The target is a bacterial dihydroneopterin aldolase.

Target sequence: MKIFFEGLELETIIGLWDWERKEKRIILCDCIVEFDYQKSDAIEDTINYADLATSFRKIAQDQSYYLLERLLEDLKTFMHENIPQLLAYQIKLTKIDVLEHAKCCGVEDTWSKSNKHSI

Starting nanobody, numbered sequentially along the chain: QVQLQESGGGLVQAGGSLRLSCAASGSSFPISAMDWDRQAPGKQRELVATIFSGGFTYYADSVKGRFTISRDNAKNTVYLQMNSLKPEDTAVYYCNAETEDDDGRYYDYWGQGTQVTVSS

In silico complex, binder last:
Amino acid sequence: MKIFFEGLELETIIGLWDWERKEKRIILCDCIVEFDYQKSDAIEDTINYADLATSFRKIAQDQSYYLLERLLEDLKTFMHENIPQLLAYQIKLTKIDVLEHAKCCGVEDTWSKSNKHSI
Amino acid sequence: QVQLQESGGGLVQAGGSLRLSCAASGSSFPISAMDWDRQAPGKQRELVATIFSGGFTYYADSVKGRFTISRDNAKNTVYLQMNSLKPEDTAVYYCNAETEDDDGRYYDYWGQGTQVTVSS
Repeated sequence: MKIFFEGLELETIIGLWDWERKEKRIILCDCIVEFDYQKSDAIEDTINYADLATSFRKIAQDQSYYLLERLLEDLKTFMHENIPQLLAYQIKLTKIDVLEHAKCCGVEDTWSKSNKHSI
Repeated sequence: QVQLQESGGGLVQAGGSLRLSCAASGSSFPISAMDWDRQAPGKQRELVATIFSGGFTYYADSVKGRFTISRDNAKNTVYLQMNSLKPEDTAVYYCNAETEDDDGRYYDYWGQGTQVTVSS
């Protein structure tokens, strides 16, 4: 089973420059999570994407970061610790308007329980 | 609005355990998360643990594996089980409740704090 959200707005202090440290900025988060779904209609047997999104927003709001990679690592660790049936994820964090000649920049990582083999 | 009542603080020997409780009342909006924060003398307040309405939890690195946050929805109460206490855990512990309104605005409510003292 996969759940996802796209364009989730995370408010955080992020970056090394003095002007970046003065107020919170919006970082965009795209996240796909794969987990072992138990075929039931019980909420405790699935992952609620709204709860995950709320958790990510609170983590970002409650912390400050110099590096986008550190925020990404915190969100990855959160998923590993809270999702016992986790099989895989893809997560991307995007800064807009920080590079003079680029629309955006960011970090992305993927993880899966099974190694990436051609078997 | 939301009123928070902490209890369970006190003096304990290093290696000992305490259980903090925080009872919430009076909310007009669903509580999205409840936190335990702490502030030691001369230090900034730090987040200790969070429990989200969906049951997800977050722990600061300094307490991970020793502290457990839990919730009783029927009592609207959050607990912090503190095991393997160290002198460094000595602080005033504050309960926080966060609500989210229909517009996605967050509101924070704070308790008065409870003192935890860990003697060596």

Every structure here is computed rather than measured, and every statement about binding is a prediction drawn from a modeled interface.

The first mutant changes the binder's phenylalanine 52 to tyrosine, in CDR2, and binding to the target is predicted to be reduced. Phe52 rests against the target's helical residues Ser55, Lys58 and Phe78. The tyrosine version cannot be placed reliably, so there are no new contacts to compare, though this spot may have little room for an added hydroxyl. Phe52 stays.

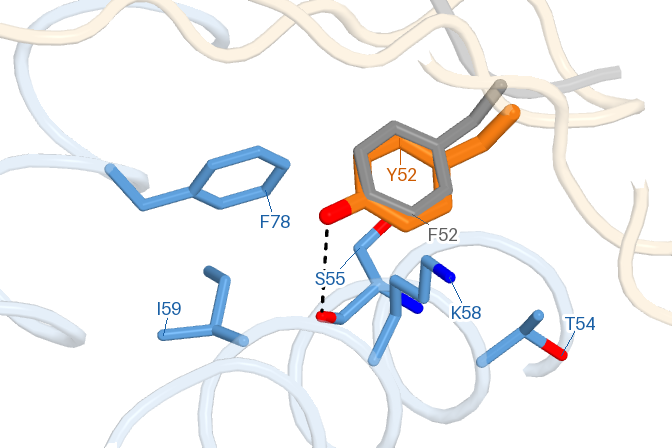
Phenylalanine 52 to tyrosine beside the target's Ser55, Lys58 and Phe78, with the old side chain gray, the new one orange and target residues blue. In every panel, a dashed line is a polar contact in that particular model; the text goes by what most predictions agree on, which may be fewer bonds.

Under glycine 54 to asparagine, also in CDR2, the modeled interface becomes much stronger. Glycine only grazes the target's Asp51, whereas asparagine has a side chain to lay against it. Elsewhere, the binder's Tyr58 gains hydrogen bonds to the target's Gln63 and Asp74, while the binder's Phe56 loses touch with target Asp51 and Leu52. The benefit may therefore come partly from the loop settling differently. This mutant becomes the running best.

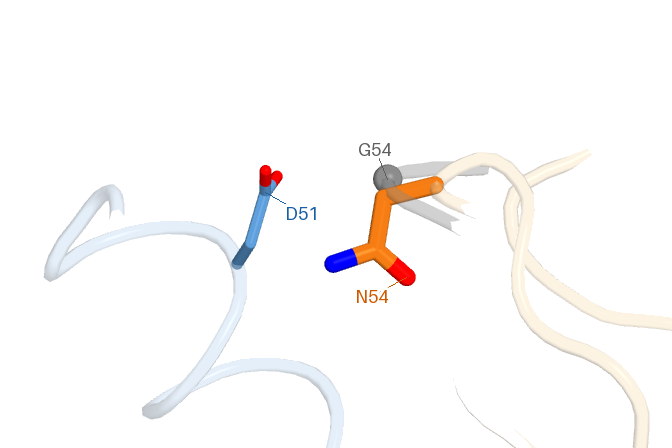
Glycine 54 to asparagine beside the target's Asp51.

With alanine 33 to serine, in CDR1, the predicted affinity hardly moves. Alanine sits against the target's Lys58, while serine only brushes it, and the binder's Thr50 also loses its packing there. These small contacts seem to contribute little, and the running best keeps alanine.

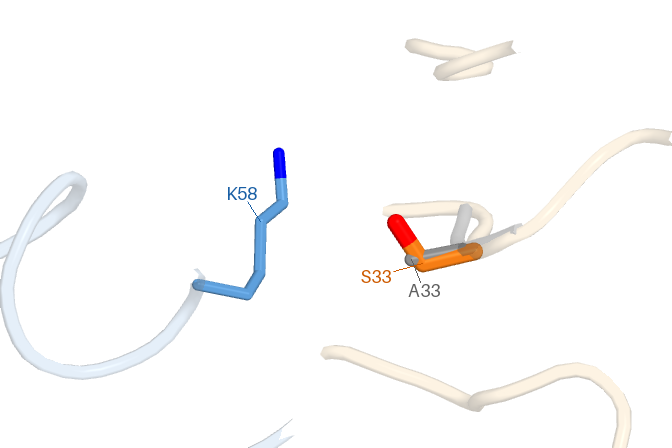
Alanine 33 to serine beside the target's Lys58.

With tyrosine 58 to phenylalanine applied in CDR2, predicted binding is maintained. Removing the hydroxyl ends the hydrogen bonds to the target's Gln63 and Asp74, but the ring lies against both and keeps its hold on target Ile59 and Phe78. The ring thus appears to matter more than the hydrogen bonds, perhaps because water can satisfy those polar groups equally well. Tyr58 is retained.

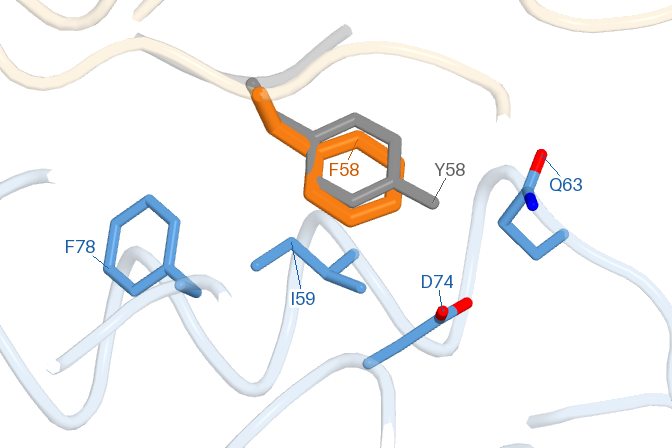
Tyrosine 58 to phenylalanine among the target's Ile59, Gln63, Asp74 and Phe78.

Under tyrosine 58 to tryptophan, the interface is expected to become much weaker. Tyrosine fits among the target's Ile59, Gln63, Asp74 and Phe78, but tryptophan yields no dependable binding arrangement. Since phenylalanine is tolerated, the larger double ring is plausibly too bulky for this space. The edit is dropped.

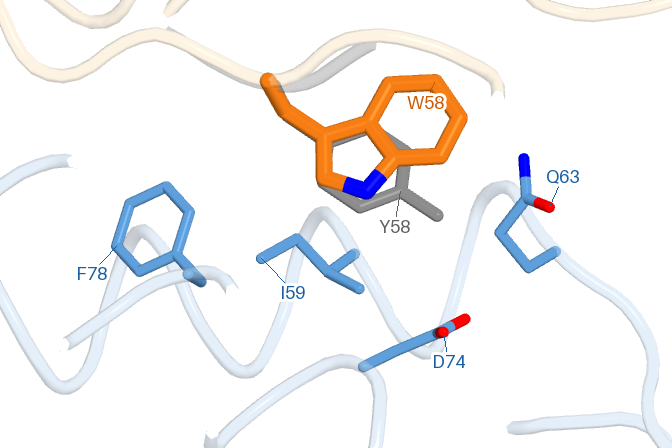
Tyrosine 58 to tryptophan among the target's Ile59, Gln63, Asp74 and Phe78.

Changing phenylalanine 56 to tryptophan, in CDR2, moves the computed affinity upward. Phenylalanine touches the target's Ile47, Phe78 and Asn82. Tryptophan keeps these, extends to Asp51, Leu52, Ser55 and Ile83, and hydrogen bonds to the backbone of Asn82. The binder's Asn54 also gains a hydrogen bond to target Asp51. This broad, partly hydrophobic patch seems to suit a large ring that carries its own hydrogen bond donor. Trp56 joins Asn54 in the running best.

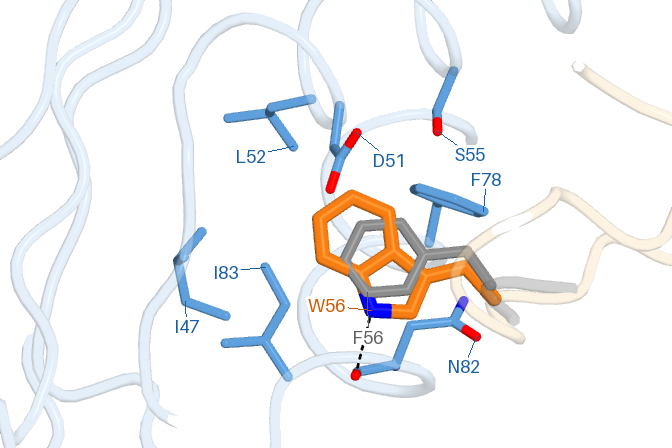
Phenylalanine 56 to tryptophan with the target's Ile47, Asp51, Leu52, Ser55, Phe78, Asn82 and Ile83.

With threonine 57 to aspartate, in CDR2, predicted binding is greatly reduced. The backbone of Thr57 hydrogen bonds to the target's Asn82, and the aspartate mutant finds no trustworthy position on the target. A negative charge may be unwelcome near the target's Glu81, or may disturb the loop, but no contacts are available to decide. Thr57 stays.

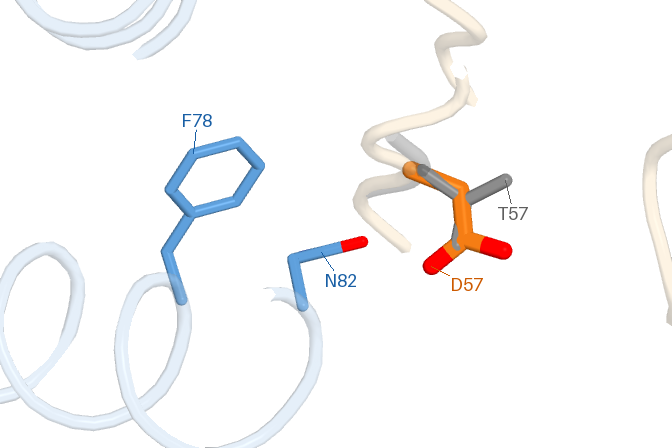
Threonine 57 to aspartate, laid onto the earlier design's pose, with the target's Phe78 and Asn82.

Under phenylalanine 52 to leucine, the modeled interface becomes far weaker. Leucine touches the target's Asp51 and Ser55 but gives up Lys58 and Phe78. Hydrogen bonds appear from binder Leu47 to target Asp62 and from binder Asn96 to target Lys58, while the binder's Asp37 comes close to the similarly charged Asp62. Hydrophobicity alone seems insufficient without the reach and flat face of the ring. Leucine is not kept.

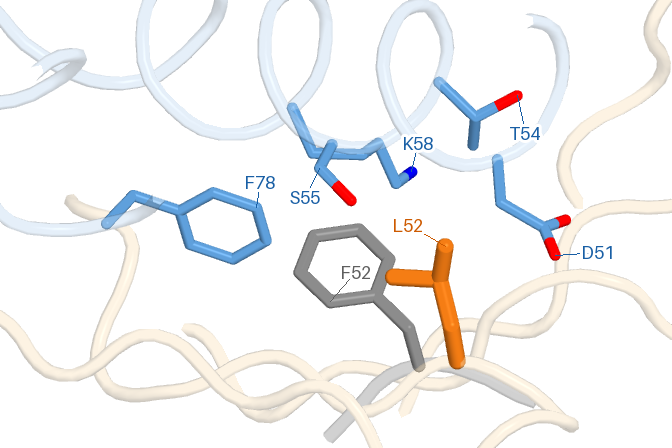
Phenylalanine 52 to leucine with the target's Asp51, Ser55, Lys58 and Phe78.

With aspartate 35 to glutamate, in CDR1, the expected affinity stays about level. Both acids form a salt bridge with the target's Lys58, and both sit near its negatively charged Asp62. The binder's Asp108 gains a bridge to that lysine and its Thr50 loses contact with it. Lengthening the side chain apparently preserves the same mix of attraction and repulsion, and the running best is unchanged.

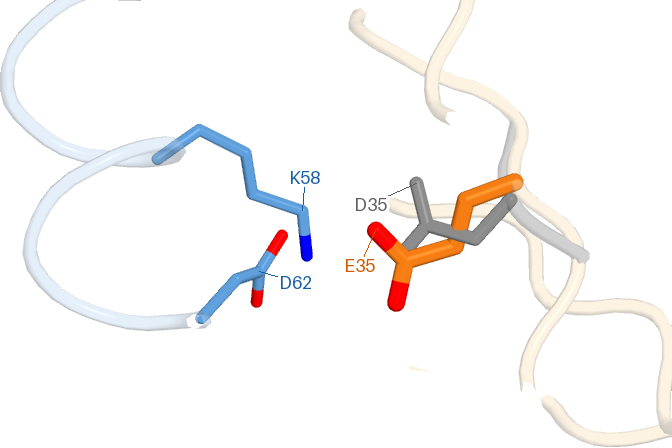
Aspartate 35 to glutamate with the target's Lys58 and Asp62.

With threonine 57 to arginine applied, binding is predicted to hold steady. Arginine keeps the hydrogen bond to the target's Asn82, which uses the binder's backbone, and adds no contact of its own. The position evidently accepts a long, positive side chain, suggesting that aspartate's trouble lies in its charge or backbone preferences rather than its size. Threonine remains.

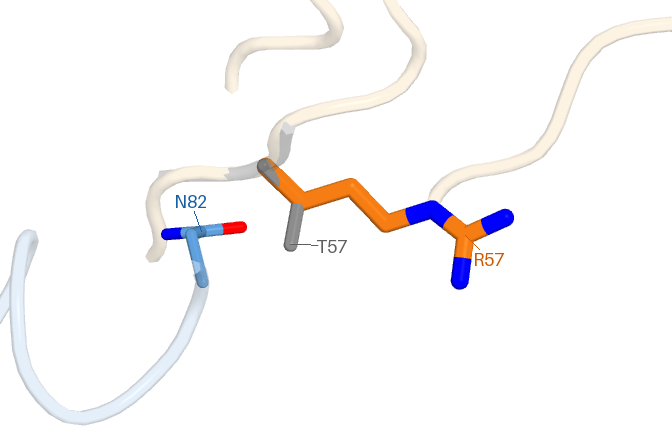
Threonine 57 to arginine beside the target's Asn82.

Under phenylalanine 52 to glutamine, the computed interface becomes much weaker. The binder adopts a different pose, in which glutamine merely skims the target's His80 and Glu81, away from the ring's former partners Ser55, Lys58 and Phe78. A flexible polar side chain seems unable to anchor the loop as phenylalanine does. The edit is discarded.

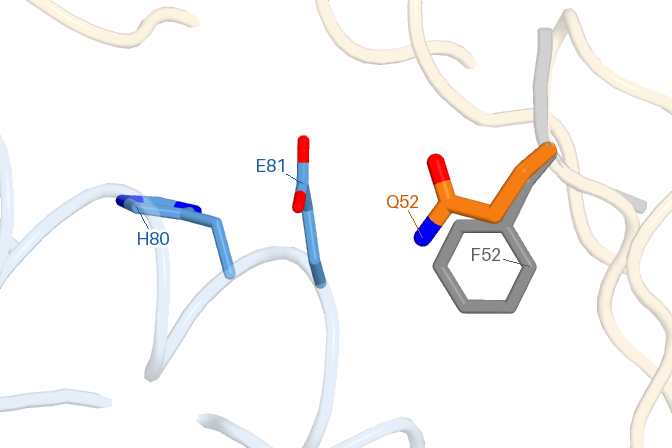
Phenylalanine 52 to glutamine, with the old binder laid onto the new pose, near the target's His80 and Glu81.

Changing aspartate 35 to serine moves the predicted affinity upward. Serine gives up the salt bridge to the target's Lys58, scarcely reaching it, but also removes the negative charge beside target Asp62. The lysine finds other partners in a hydrogen bond from the binder's Asn96 and a salt bridge from its Asp108. Binder Tyr58 also settles against target Asp74, while binder Thr50 loses its packing with the lysine. Glutamate recruits Asp108 too, without benefit, so relief of repulsion is a likelier explanation than that bridge. Ser35 enters the running best.

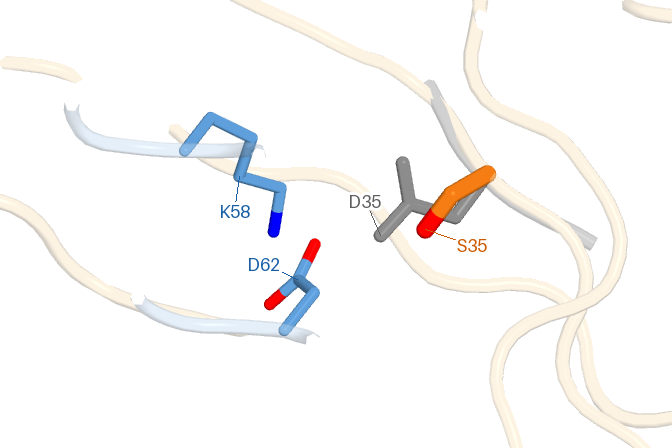
Aspartate 35 to serine with the target's Lys58 and Asp62.

With threonine 50 to arginine, in CDR2, modeled binding is sharply reduced. Threonine makes only glancing contact with the target's Lys58 and Asp62. Arginine forms a salt bridge with the aspartate but brings positive charge next to the lysine, and the binder shifts. Its Tyr58 loses the hydrogen bond to target Gln63 and the packing against Asp74, and its Asn96 lets go of target Lys58. The bridge apparently cannot pay for the added bulk and repulsion, so Thr50 stays.

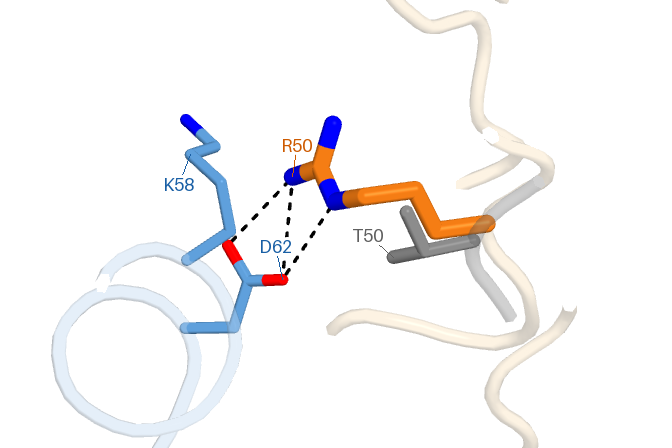
Threonine 50 to arginine with the target's Lys58 and Asp62.

Under phenylalanine 52 to glutamate, the predicted interface becomes far weaker. Glutamate hydrogen bonds to the target's Ser55 and touches Thr54, but leaves Lys58 and Phe78 and presses against the negative Asp51. The binder's Glu98 loses its salt bridge to target Lys58, and its Trp56 loses target Ser55. As with leucine and glutamine, the missing ring is the likely problem, here compounded by repulsion. Phenylalanine is retained.

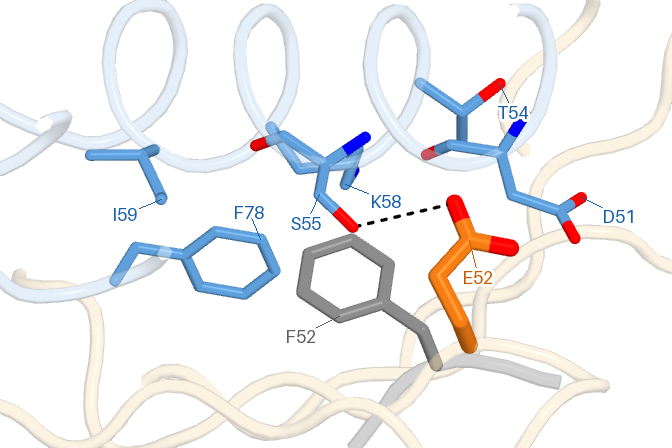
Phenylalanine 52 to glutamate with the target's Asp51, Thr54, Ser55, Lys58 and Phe78.

With aspartate 108 to proline, in CDR3, the computed affinity is essentially unchanged. The salt bridge to the target's Lys58 disappears, and proline makes no lasting contact. Meanwhile, binder Glu98 gains a hydrogen bond to target Gln61, and binder Tyr106 gains one to target Thr54. Either these compensate or the bridge is worth little. The running best keeps Asp108.

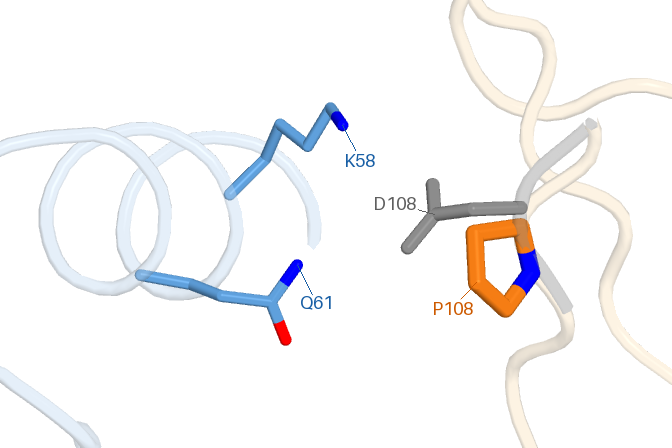
Aspartate 108 to proline with the target's Lys58 and Gln61.

With tyrosine 58 to serine applied, binding is expected to be reduced. Serine still touches the target's Phe78 but loses Ile59, Gln63 and Asp74, and the binder's Trp56 slips off target Ser55. Together with the phenylalanine and tryptophan mutants, this suggests a space best filled by a single aromatic ring. Tyr58 stays.

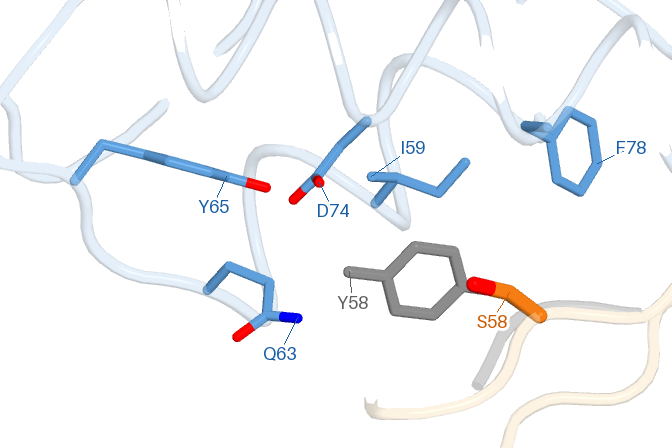
Tyrosine 58 to serine with the target's Ile59, Gln63, Asp74 and Phe78.

The best design overall carries glycine 54 to asparagine, phenylalanine 56 to tryptophan and aspartate 35 to serine. Its interface is modeled with confidence, and it is predicted to bind far better than the starting nanobody.

Final sequence: QVQLQESGGGLVQAGGSLRLSCAASGSSFPISAMSWDRQAPGKQRELVATIFSNGWTYYADSVKGRFTISRDNAKNTVYLQMNSLKPEDTAVYYCNAETEDDDGRYYDYWGQGTQVTVSS

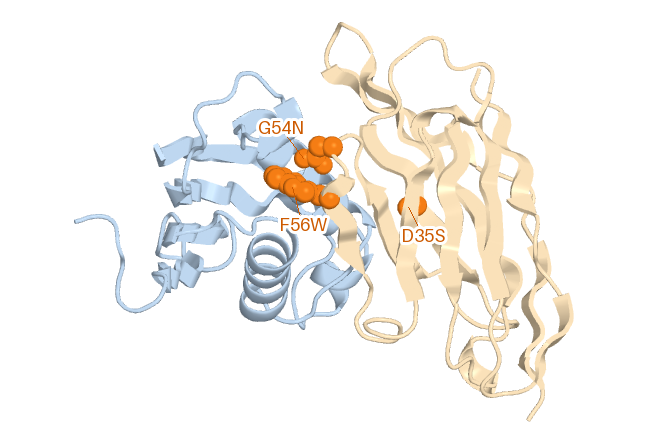
The whole final complex, with the target pale blue, the binder pale orange and the side chains that differ from the start as orange spheres.

For this mostly helical site, the predictions favor a binder whose CDR2 gathers aromatic rings around the target's Phe78, each sized to its place. Binder position 52 prefers phenylalanine over every alternative tried, position 56 benefits from tryptophan, and position 58 takes tyrosine or phenylalanine. Asparagine at binder position 54 suits the target's Asp51, while position 57 holds the target's Asn82 through its backbone and accepts threonine or arginine.

Near the target's oppositely charged Lys58 and Asp62, the predictions favor small, neutral side chains, namely serine at binder position 35 and threonine at 50. A charge placed there attracts one target residue while repelling the other, and the lysine can instead be met by the binder's Asn96 and Glu98 in CDR3. The choices to avoid are replacing Phe52, putting tryptophan or serine at binder position 58, and introducing aspartate at 57 or arginine at 50.